# Designing a minibinder for the ribosomal protein bS18 alanine N-acetyltransferase

The binder covers a surface rich in aromatic side chains, spread over a helix, several strands and nearby loops of its target, the [ribosomal protein bS18]-alanine N-acetyltransferase of an Elusimicrobiota bacterium. All structures and binding outcomes here come from computer prediction, and none is measured.

Target sequence: MVKQKIEIKKVQLSFLDEIYEIEKENFKVCWSKEFIHFNIQLPEYIRKFYVAVDSENNKIVGYIICWVSGNFAHIYNISVKKEYQNCGIGSYLIKYLIEDLKKDGVTSVTLEVRKSNTKAIHLYKKYRFVEVKVLPKFYPDGEDAIYMMKEIS

Starting binder, 66 residues: DVEIEKALLKDQREILELVSNHGSDAEEEILEMFERVKKEFPDASERIQFLIKRLVRVIKLFLANQ

Structure prediction before any mutation:
């Protein structure tokens, strides 16, 4: 196993291309570079957008996007570069986000996940997300989503 | 698809302005905008349709939690 020194940083416009490559790698239906660019430029009071950086190689290896309204938040995307998966990076991104949301007074955070993505579901349950309901045929290929929620106290 | 995406990005800037003012009226205007985009671009690619679906769902969740 490769030991990596991973830092979590706020997104910057200069990270756009690397984020887009991770998005294309991990999602069949992905955001365009232009849409990611727009989300980078949104103000932080309505959007949390963090990257995981492999500081030895100065590479963006993961990211998380969360939208915020009042005391409620929704994780829109979380993604980790395939060769860096199963190294705890997803956990670090989620942990960092939850602590930041707590500081902002957010009391609940939600997400959708493919029913078949058992690794992601396991990760979210580790952070005390619970399954709330099934969203039938949510994804374009007809797969159901699981809608999950975490209370932040 | 490029023209549809440009229209969606333009609407997203309006969304940013409306959300920054905070309030249920602002979020209802955002939903009406997305419904207008769906009506204007019924042939939108599967990608754009899914993106709109996700955005509408998030706005509805925010409205329900006010």
């Amino acid at each position: 196993m490769v030991k990596q020194k991973i830092e979590i940083k706020k997104v910057q416009l200069s990270f756009l291309d690397e984020i887009y490559e991770i998005e294309k790698e991990n999602f069949k239906v992905c955001w365009s570079k232009e849409f990611i660019h727009f989300n980078i430029q949104l103000p932080e009071y309505i959007r949390k957008f963090y990257v995981a950086v492999d500081s030895e190689n100065n590479k963006i290896v993961g990211y998380i996007i969360c939208w915020v309204s009042g005391n409620f938040a929704h994780i829109y995307n979380i993604s980790v570069k395939k060769e860096y998966q199963n190294c705890g990076i997803g956990s670090y991104l989620i942990k960092y986000l939850i602590e930041d949301l707590k500081k902002d007074g957010v009391t609940s955070v939600t997400l959708e996940v493919r029913k078949s993505n058992t690794k992601a579901i396991h990760l979210y349950k580790k952070y005390r997300f619970v399954e709330v309901k099934v969203l039938p045929k949510f994804y374009p290929d007809g797969e159901d989503a699981i809608y999950m929620m975490k209370e932040i106290s | 698809d490029v023209e549809i995406e440009k229209a969606l990005l333009k609407d997203q800037r309006e969304i940013l302005e409306l959300v920054s003012n905070h309030g249920s009226d602002a979020e209802e205007e955002i939903l009406e905008m997305f419904e207008r985009v769906k009506k204007e671009f019924p042939d939108a690619s599967e990608r754009i349709q899914f993106l709109i679906k996700r955005l509408v769902r998030v706005i509805k969740l925010f409205l329900a939690n006010q």

Each design is compared with its parent, the best design up to that point. Replaced residues always belong to the binder, and the residues they contact belong to the target.

## Design 1

Problem: Arginine goes in place of Lys6, which has no steady contact, and phenylalanine in place of Leu55, which packs against Phe35 and Trp67. What happens?

Solution: Predicted binding is improved, and this becomes the parent. Arg6 grazes Glu34, while Phe55 keeps only Trp67, perhaps a good partner for its ring. The binder's Arg54 also gains a salt bridge to Glu112.

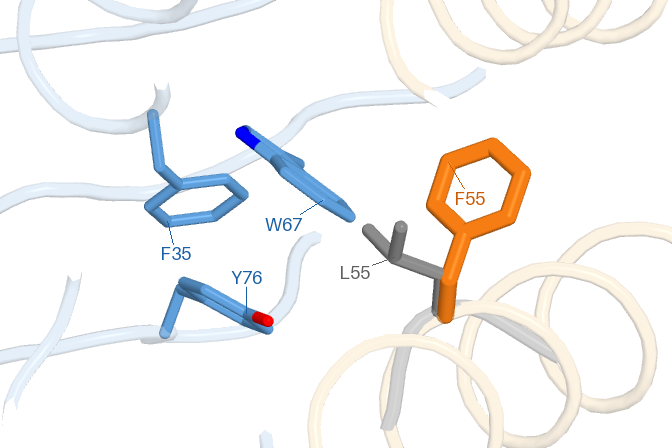
Phenylalanine in place of Leu55 near Phe35, Trp67 and Tyr76, with the old side chain gray, the new orange and target residues blue. Dashes in these pictures mark polar contacts in a single prediction; the text counts only contacts that most of the models share.

## Design 2

Problem: Glu5 hydrogen-bonds to Ser32, and Leu61 rests on Phe72 and Tyr147. How do valine in place of Glu5 and tyrosine in place of Leu61 fare?

Solution: The design ranks far lower, with no reliable pose, so the parent stays. Valine cannot make that hydrogen bond, and tyrosine may crowd the target's rings.

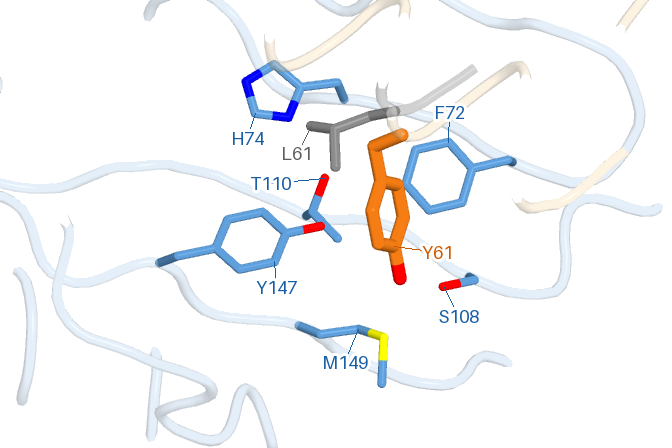
Tyrosine in place of Leu61, overlaid on the parent's pose near Phe72 and Tyr147.

## Design 3

Problem: Glu46 touches Pro140. Arg54 lies against Trp31, Tyr76 and Phe138, bonding to Tyr76's backbone and to Glu112. What follows from glutamine in place of Glu46 and methionine in place of Arg54?

Solution: Predicted binding is greatly reduced, and both are dropped. No convincing complex emerges. Losing the positive charge beside Glu112 is a plausible cause, though glutamine may contribute.

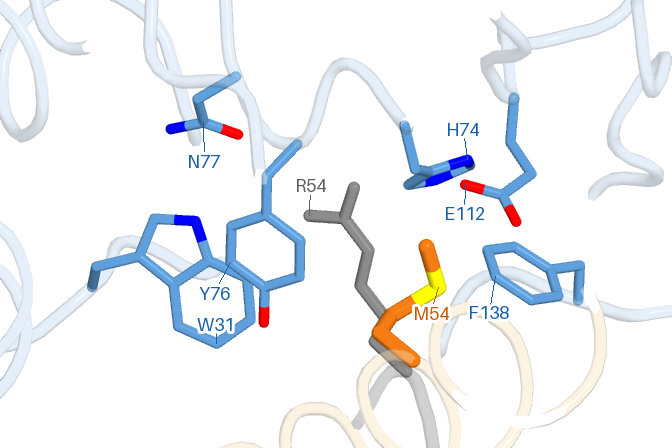
Methionine in place of Arg54, overlaid on the parent's pose near Trp31, Tyr76 and Glu112.

## Design 4

Problem: Arg47 touches Val29. Arg57 pairs with Glu112 and contacts Leu135, Phe138 and Tyr147, but sits near positively charged Lys133. What about tyrosine in place of Arg47 and histidine in place of Arg57?

Solution: This is a better predicted binder and the new parent. Tyr47 packs against Trp31 and Ser32, hydrogen-bonding to the serine's side chain and backbone. His57 hydrogen-bonds to Glu112 and keeps Phe138, probably easing repulsion from Lys133. Either could explain the gain.

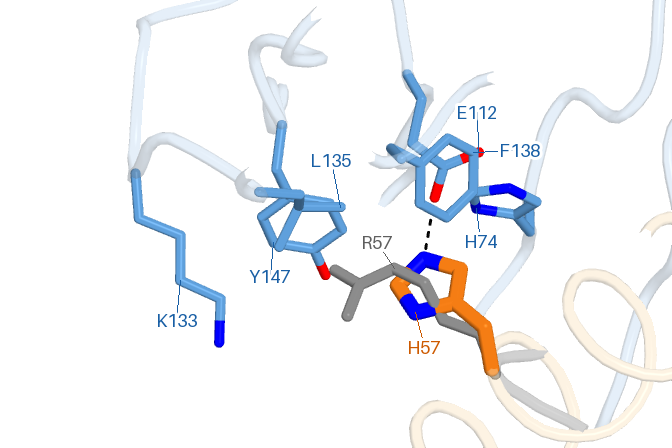
Histidine in place of Arg57 near Glu112, Lys133 and Phe138.

## Design 5

Problem: Gln12 brushes Phe38 and Trp67, and Gln66 brushes Ser69. What comes of methionine in place of Gln12 and asparagine in place of Gln66?

Solution: The design outperforms its parent in silico, and both carry forward. Nonpolar Met12 settles against Phe38. Asn66 hydrogen-bonds to Ser69 and to the backbones of Ser69 and Asn71, so the shorter amide may fit this turn better.

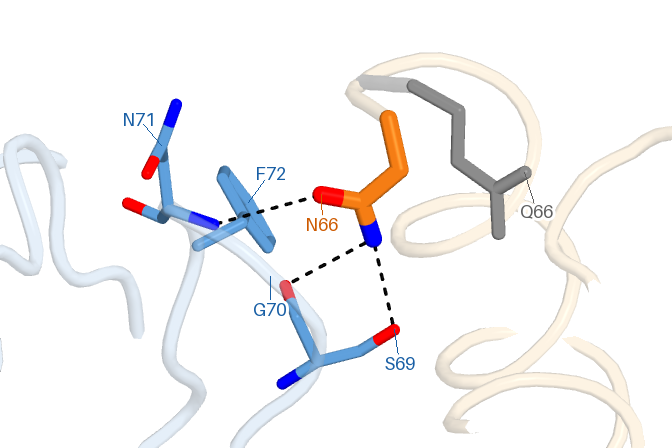
Asparagine in place of Gln66 near Ser69, Gly70 and Asn71.

## Design 6

Problem: Arg54 lies against Trp31, Tyr76 and Phe138, and both it and His57 bond to Glu112. How do isoleucine in place of Arg54 and tyrosine in place of His57 compare?

Solution: The parent stays, as this is expected to be a much weaker binder. Its placement is uncertain. Isoleucine cannot pair with Glu112, and tyrosine may be too large to substitute for histidine.

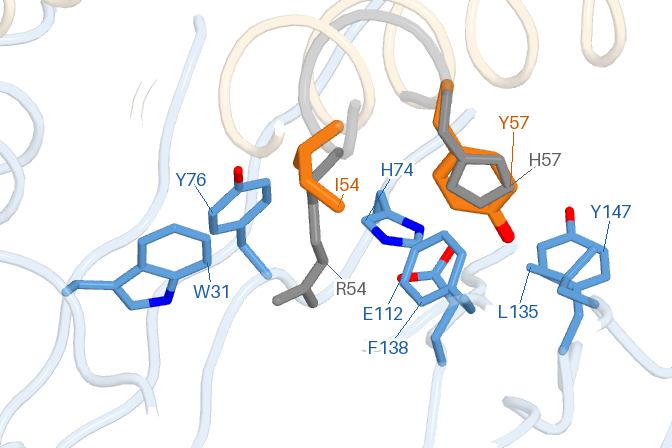
Isoleucine in place of Arg54 and tyrosine in place of His57, overlaid on the parent's pose near Glu112 and Phe138.

## Design 7

Problem: Val19 only skims Ser69, while Arg54 reaches across aromatic rings to Glu112. What do leucine in place of Val19 and lysine in place of Arg54 do?

Solution: The design ranks higher and becomes the parent. Leu19 packs against Ser69. Lys54 loses the bond to Tyr76's backbone but keeps all three aromatic contacts and the salt bridge, suggesting that length and charge matter more. Elsewhere, the binder's Glu17 gains a hydrogen bond to Tyr45, while Asn66 loses its backbone bonds.

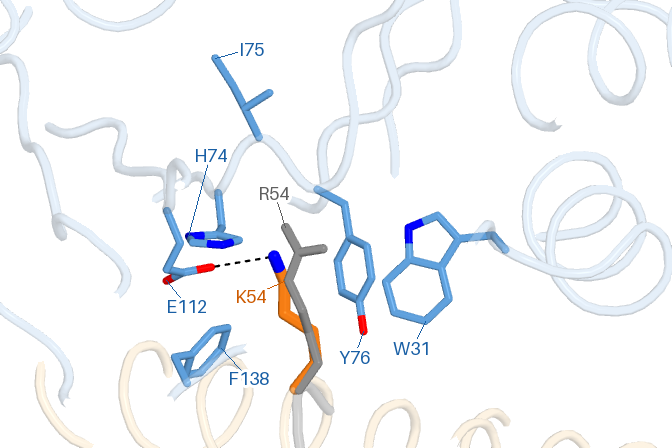
Lysine in place of Arg54 near Trp31, Tyr76, Glu112 and Phe138.

## Design 8

Problem: Arg13 touches Phe38 and Leu42, and Asp25 has no steady partner. What happens with lysine in place of each?

Solution: Predicted binding is reduced, so neither is kept. Lys13 retains only Phe38, Lys25 finds no partner, and Glu17's bond to Tyr45 disappears. Arginine's broader tip may cover this patch better.

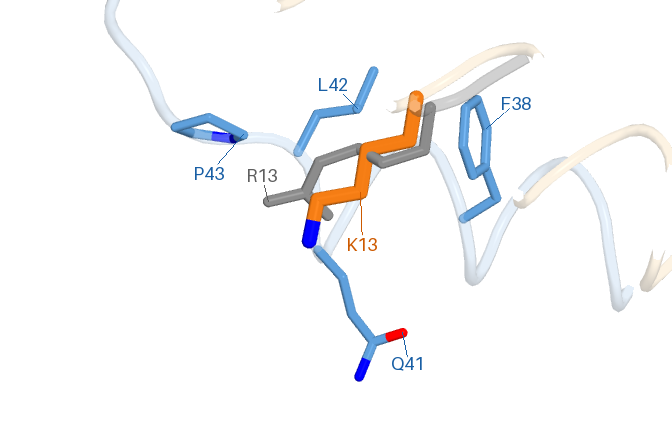
Lysine in place of Arg13 near Phe38 and Leu42.

## Design 9

Problem: Ser20 rests against Tyr45. What is the effect of alanine in place of Ser20?

Solution: Predicted binding is essentially unchanged, and the parent stays. Ala20 touches Tyr45 and Ile46, so the hydroxyl seems dispensable.

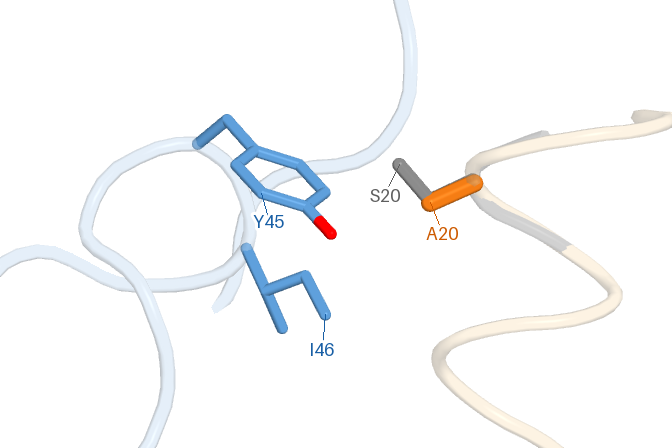
Alanine in place of Ser20 near Tyr45 and Ile46.

## Design 10

Problem: Phe62 spans Trp67, Val68, Ser69, Phe72, Ala73 and His74. How does methionine in place of Phe62 fare?

Solution: It ranks about level with the parent, which is retained. Met62 loses Ala73 and His74 but keeps the rest, so a flexible nonpolar chain apparently suffices.

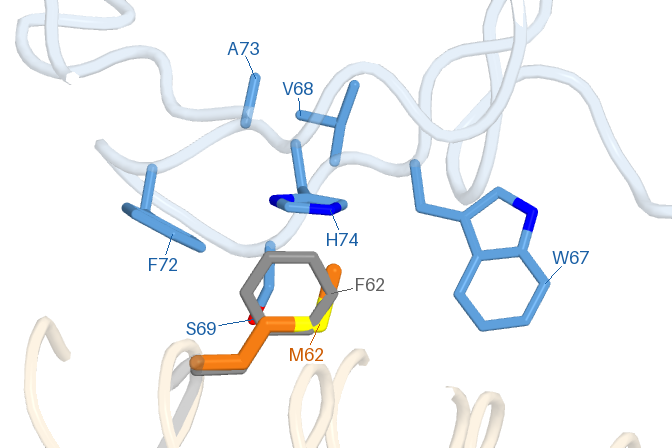
Methionine in place of Phe62 near Trp67, Phe72 and His74.

## Design 11

Problem: Arg6 now forms a salt bridge with Glu34, as Lys54 does with Glu112. What follows from lysine in place of Arg6 and alanine in place of Lys54?

Solution: This is a poorer predicted binder and is set aside. Lys6 has no lasting contact, and Ala54 merely grazes Trp31 and Phe138. Losing both salt bridges and some packing probably explains the decline.

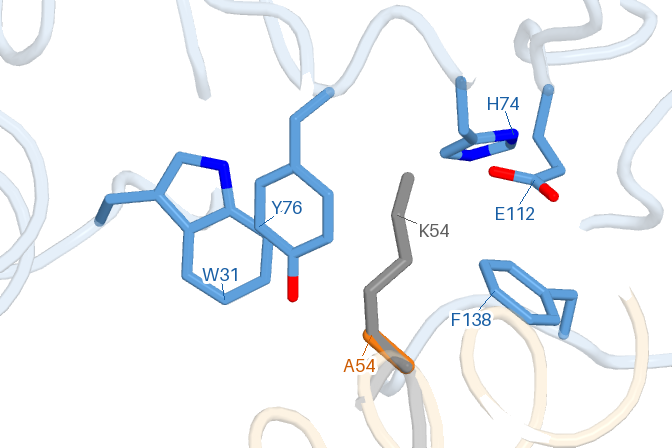
Alanine in place of Lys54 near Trp31, Glu112 and Phe138.

## Design 12

Problem: Glu17 hydrogen-bonds to Tyr45. What happens with aspartate in place of Glu17?

Solution: The design is expected to be a stronger binder and becomes the parent. Asp17 only brushes Ile46, and the binder's Ser20 leaves Tyr45, while Asn66 regains a bond to Ser69's backbone. These contacts do not clearly explain the gain.

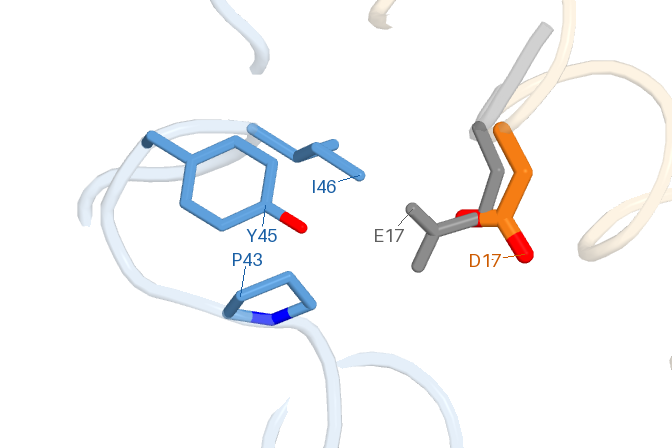
Aspartate in place of Glu17 near Tyr45 and Ile46.

## Design 13

Problem: Arg13 touches Phe38, and Phe62 covers the strands around Trp67 and His74. What about isoleucine in place of Arg13 and tyrosine in place of Phe62?

Solution: The design underperforms badly in silico, and both are discarded. Ile13 keeps Phe38, although the binder's Leu16 loses it. Tyr62 holds only Ser69 and Phe72. Since methionine is tolerated here, the hydroxyl may fit poorly, though isoleucine could share the blame.

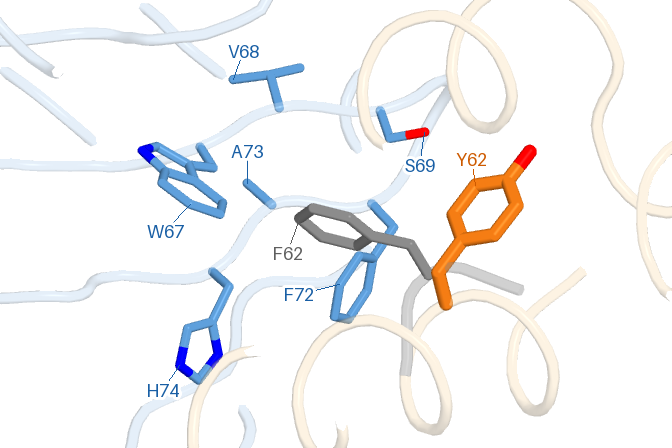
Tyrosine in place of Phe62 near Trp67, Ser69 and Phe72.

## Design 14

Problem: Arg13 rests on Phe38, and Lys54 extends past Trp31, Tyr76 and Phe138 to Glu112. How do aspartate in place of Arg13 and valine in place of Lys54 compare?

Solution: Predicted binding is sharply reduced, leaving the parent in place. No dependable pose appears. Aspartate probably suits Phe38 poorly, and valine lacks lysine's reach and charge. Alanine lacks them too, yet its design suffers less, so their loss is unlikely to be the whole explanation.

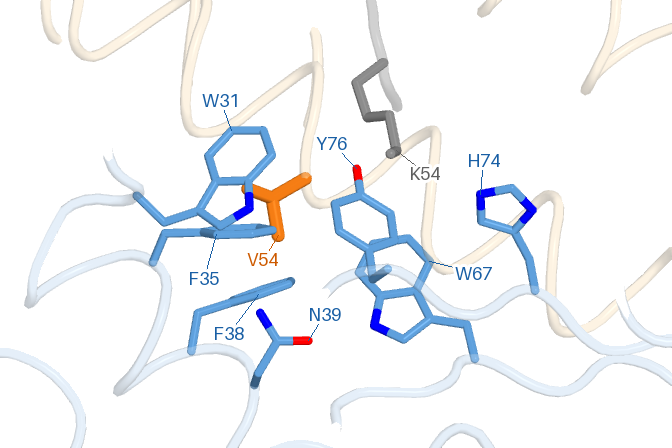
Valine in place of Lys54, overlaid on the parent's pose near Trp31 and Tyr76.

## Design 15

Problem: Leu51 packs against Trp31 and Phe35, and His57 contacts Glu112 and Phe138. What comes of glutamate in place of Leu51 and alanine in place of His57?

Solution: This much poorer predicted binder is not kept. Glu51 hydrogen-bonds to Trp31 and still touches Phe35, but its charge likely suits these rings poorly. Ala57 loses steady contact. The binder's Phe50 and Lys54 both leave Trp31, and the Glu112 salt bridge breaks.

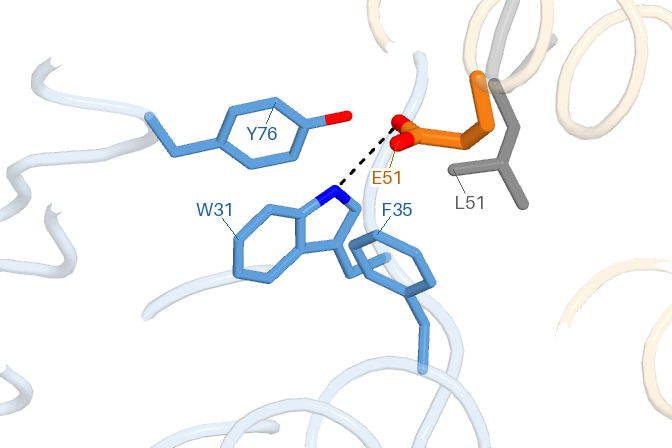
Glutamate in place of Leu51 near Trp31 and Phe35.

## Design 16

Problem: Val2 grazes Glu34, and Val58 sits against His74 and Tyr76. What do leucine in place of Val2 and lysine in place of Val58 do?

Solution: The design ranks far lower, and the parent stands. Leu2 packs against Glu34, while Lys58 adds Trp67 and a salt bridge to Glu112. The added contacts do not explain the result, though burying a charge among rings may cost more than it returns.

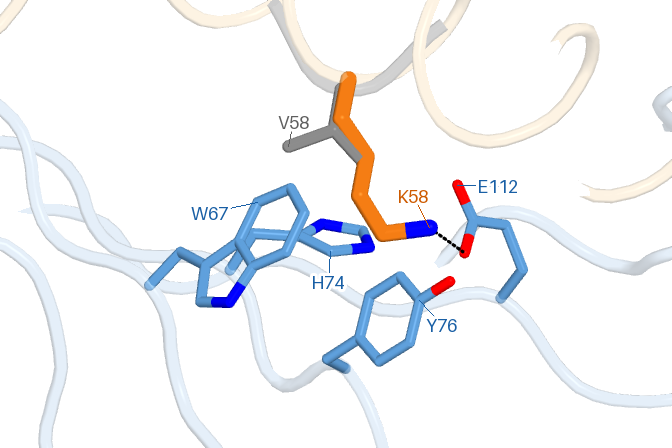
Lysine in place of Val58 near Trp67, His74, Tyr76 and Glu112.

## What the predictions favor

Design 12 is the best overall, ranking far above the start with a confidently predicted interface. It carries Arg6, Met12, Asp17, Leu19, Tyr47, Lys54, Phe55, His57 and Asn66.

Final binder: DVEIERALLKDMREILDLLSNHGSDAEEEILEMFERVKKEFPDASEYIQFLIKKFVHVIKLFLANN

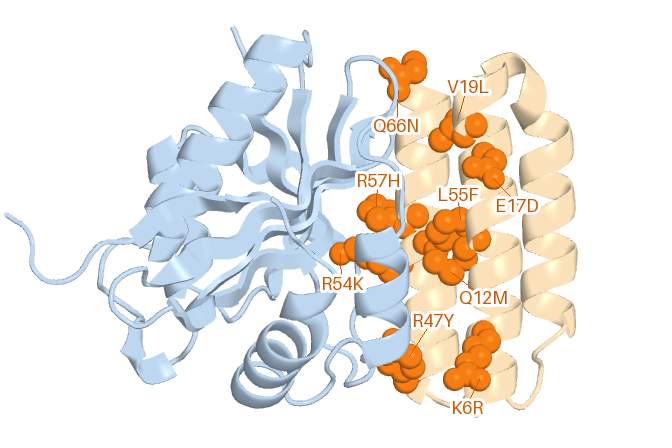
The final complex, with the target pale blue, the binder pale orange and side chains that differ from the start as orange spheres.

The binder's third helix carries most of the interface. The predictions favor a long, positive side chain at 54, crossing the target's Trp31, Tyr76 and Phe138 to Glu112, with histidine at 57 bonding to the same glutamate. Around them they favor nonpolar residues at 50, 51, 55, 58 and 61, and phenylalanine or methionine at 62. On the first helix, the binder's Leu9, Met12, Arg13 and Leu16 cover the target's Phe38. At the edges, tyrosine at 47 and asparagine at 66 supply hydrogen bonds to the target's Ser32 and Ser69.

Most replacements come in pairs, so individual blame is tentative. Still, the predictions favor avoiding uncharged residues at 54, charges at 51 or 58, tyrosine at 57, 61 or 62, and the loss of arginine at 13.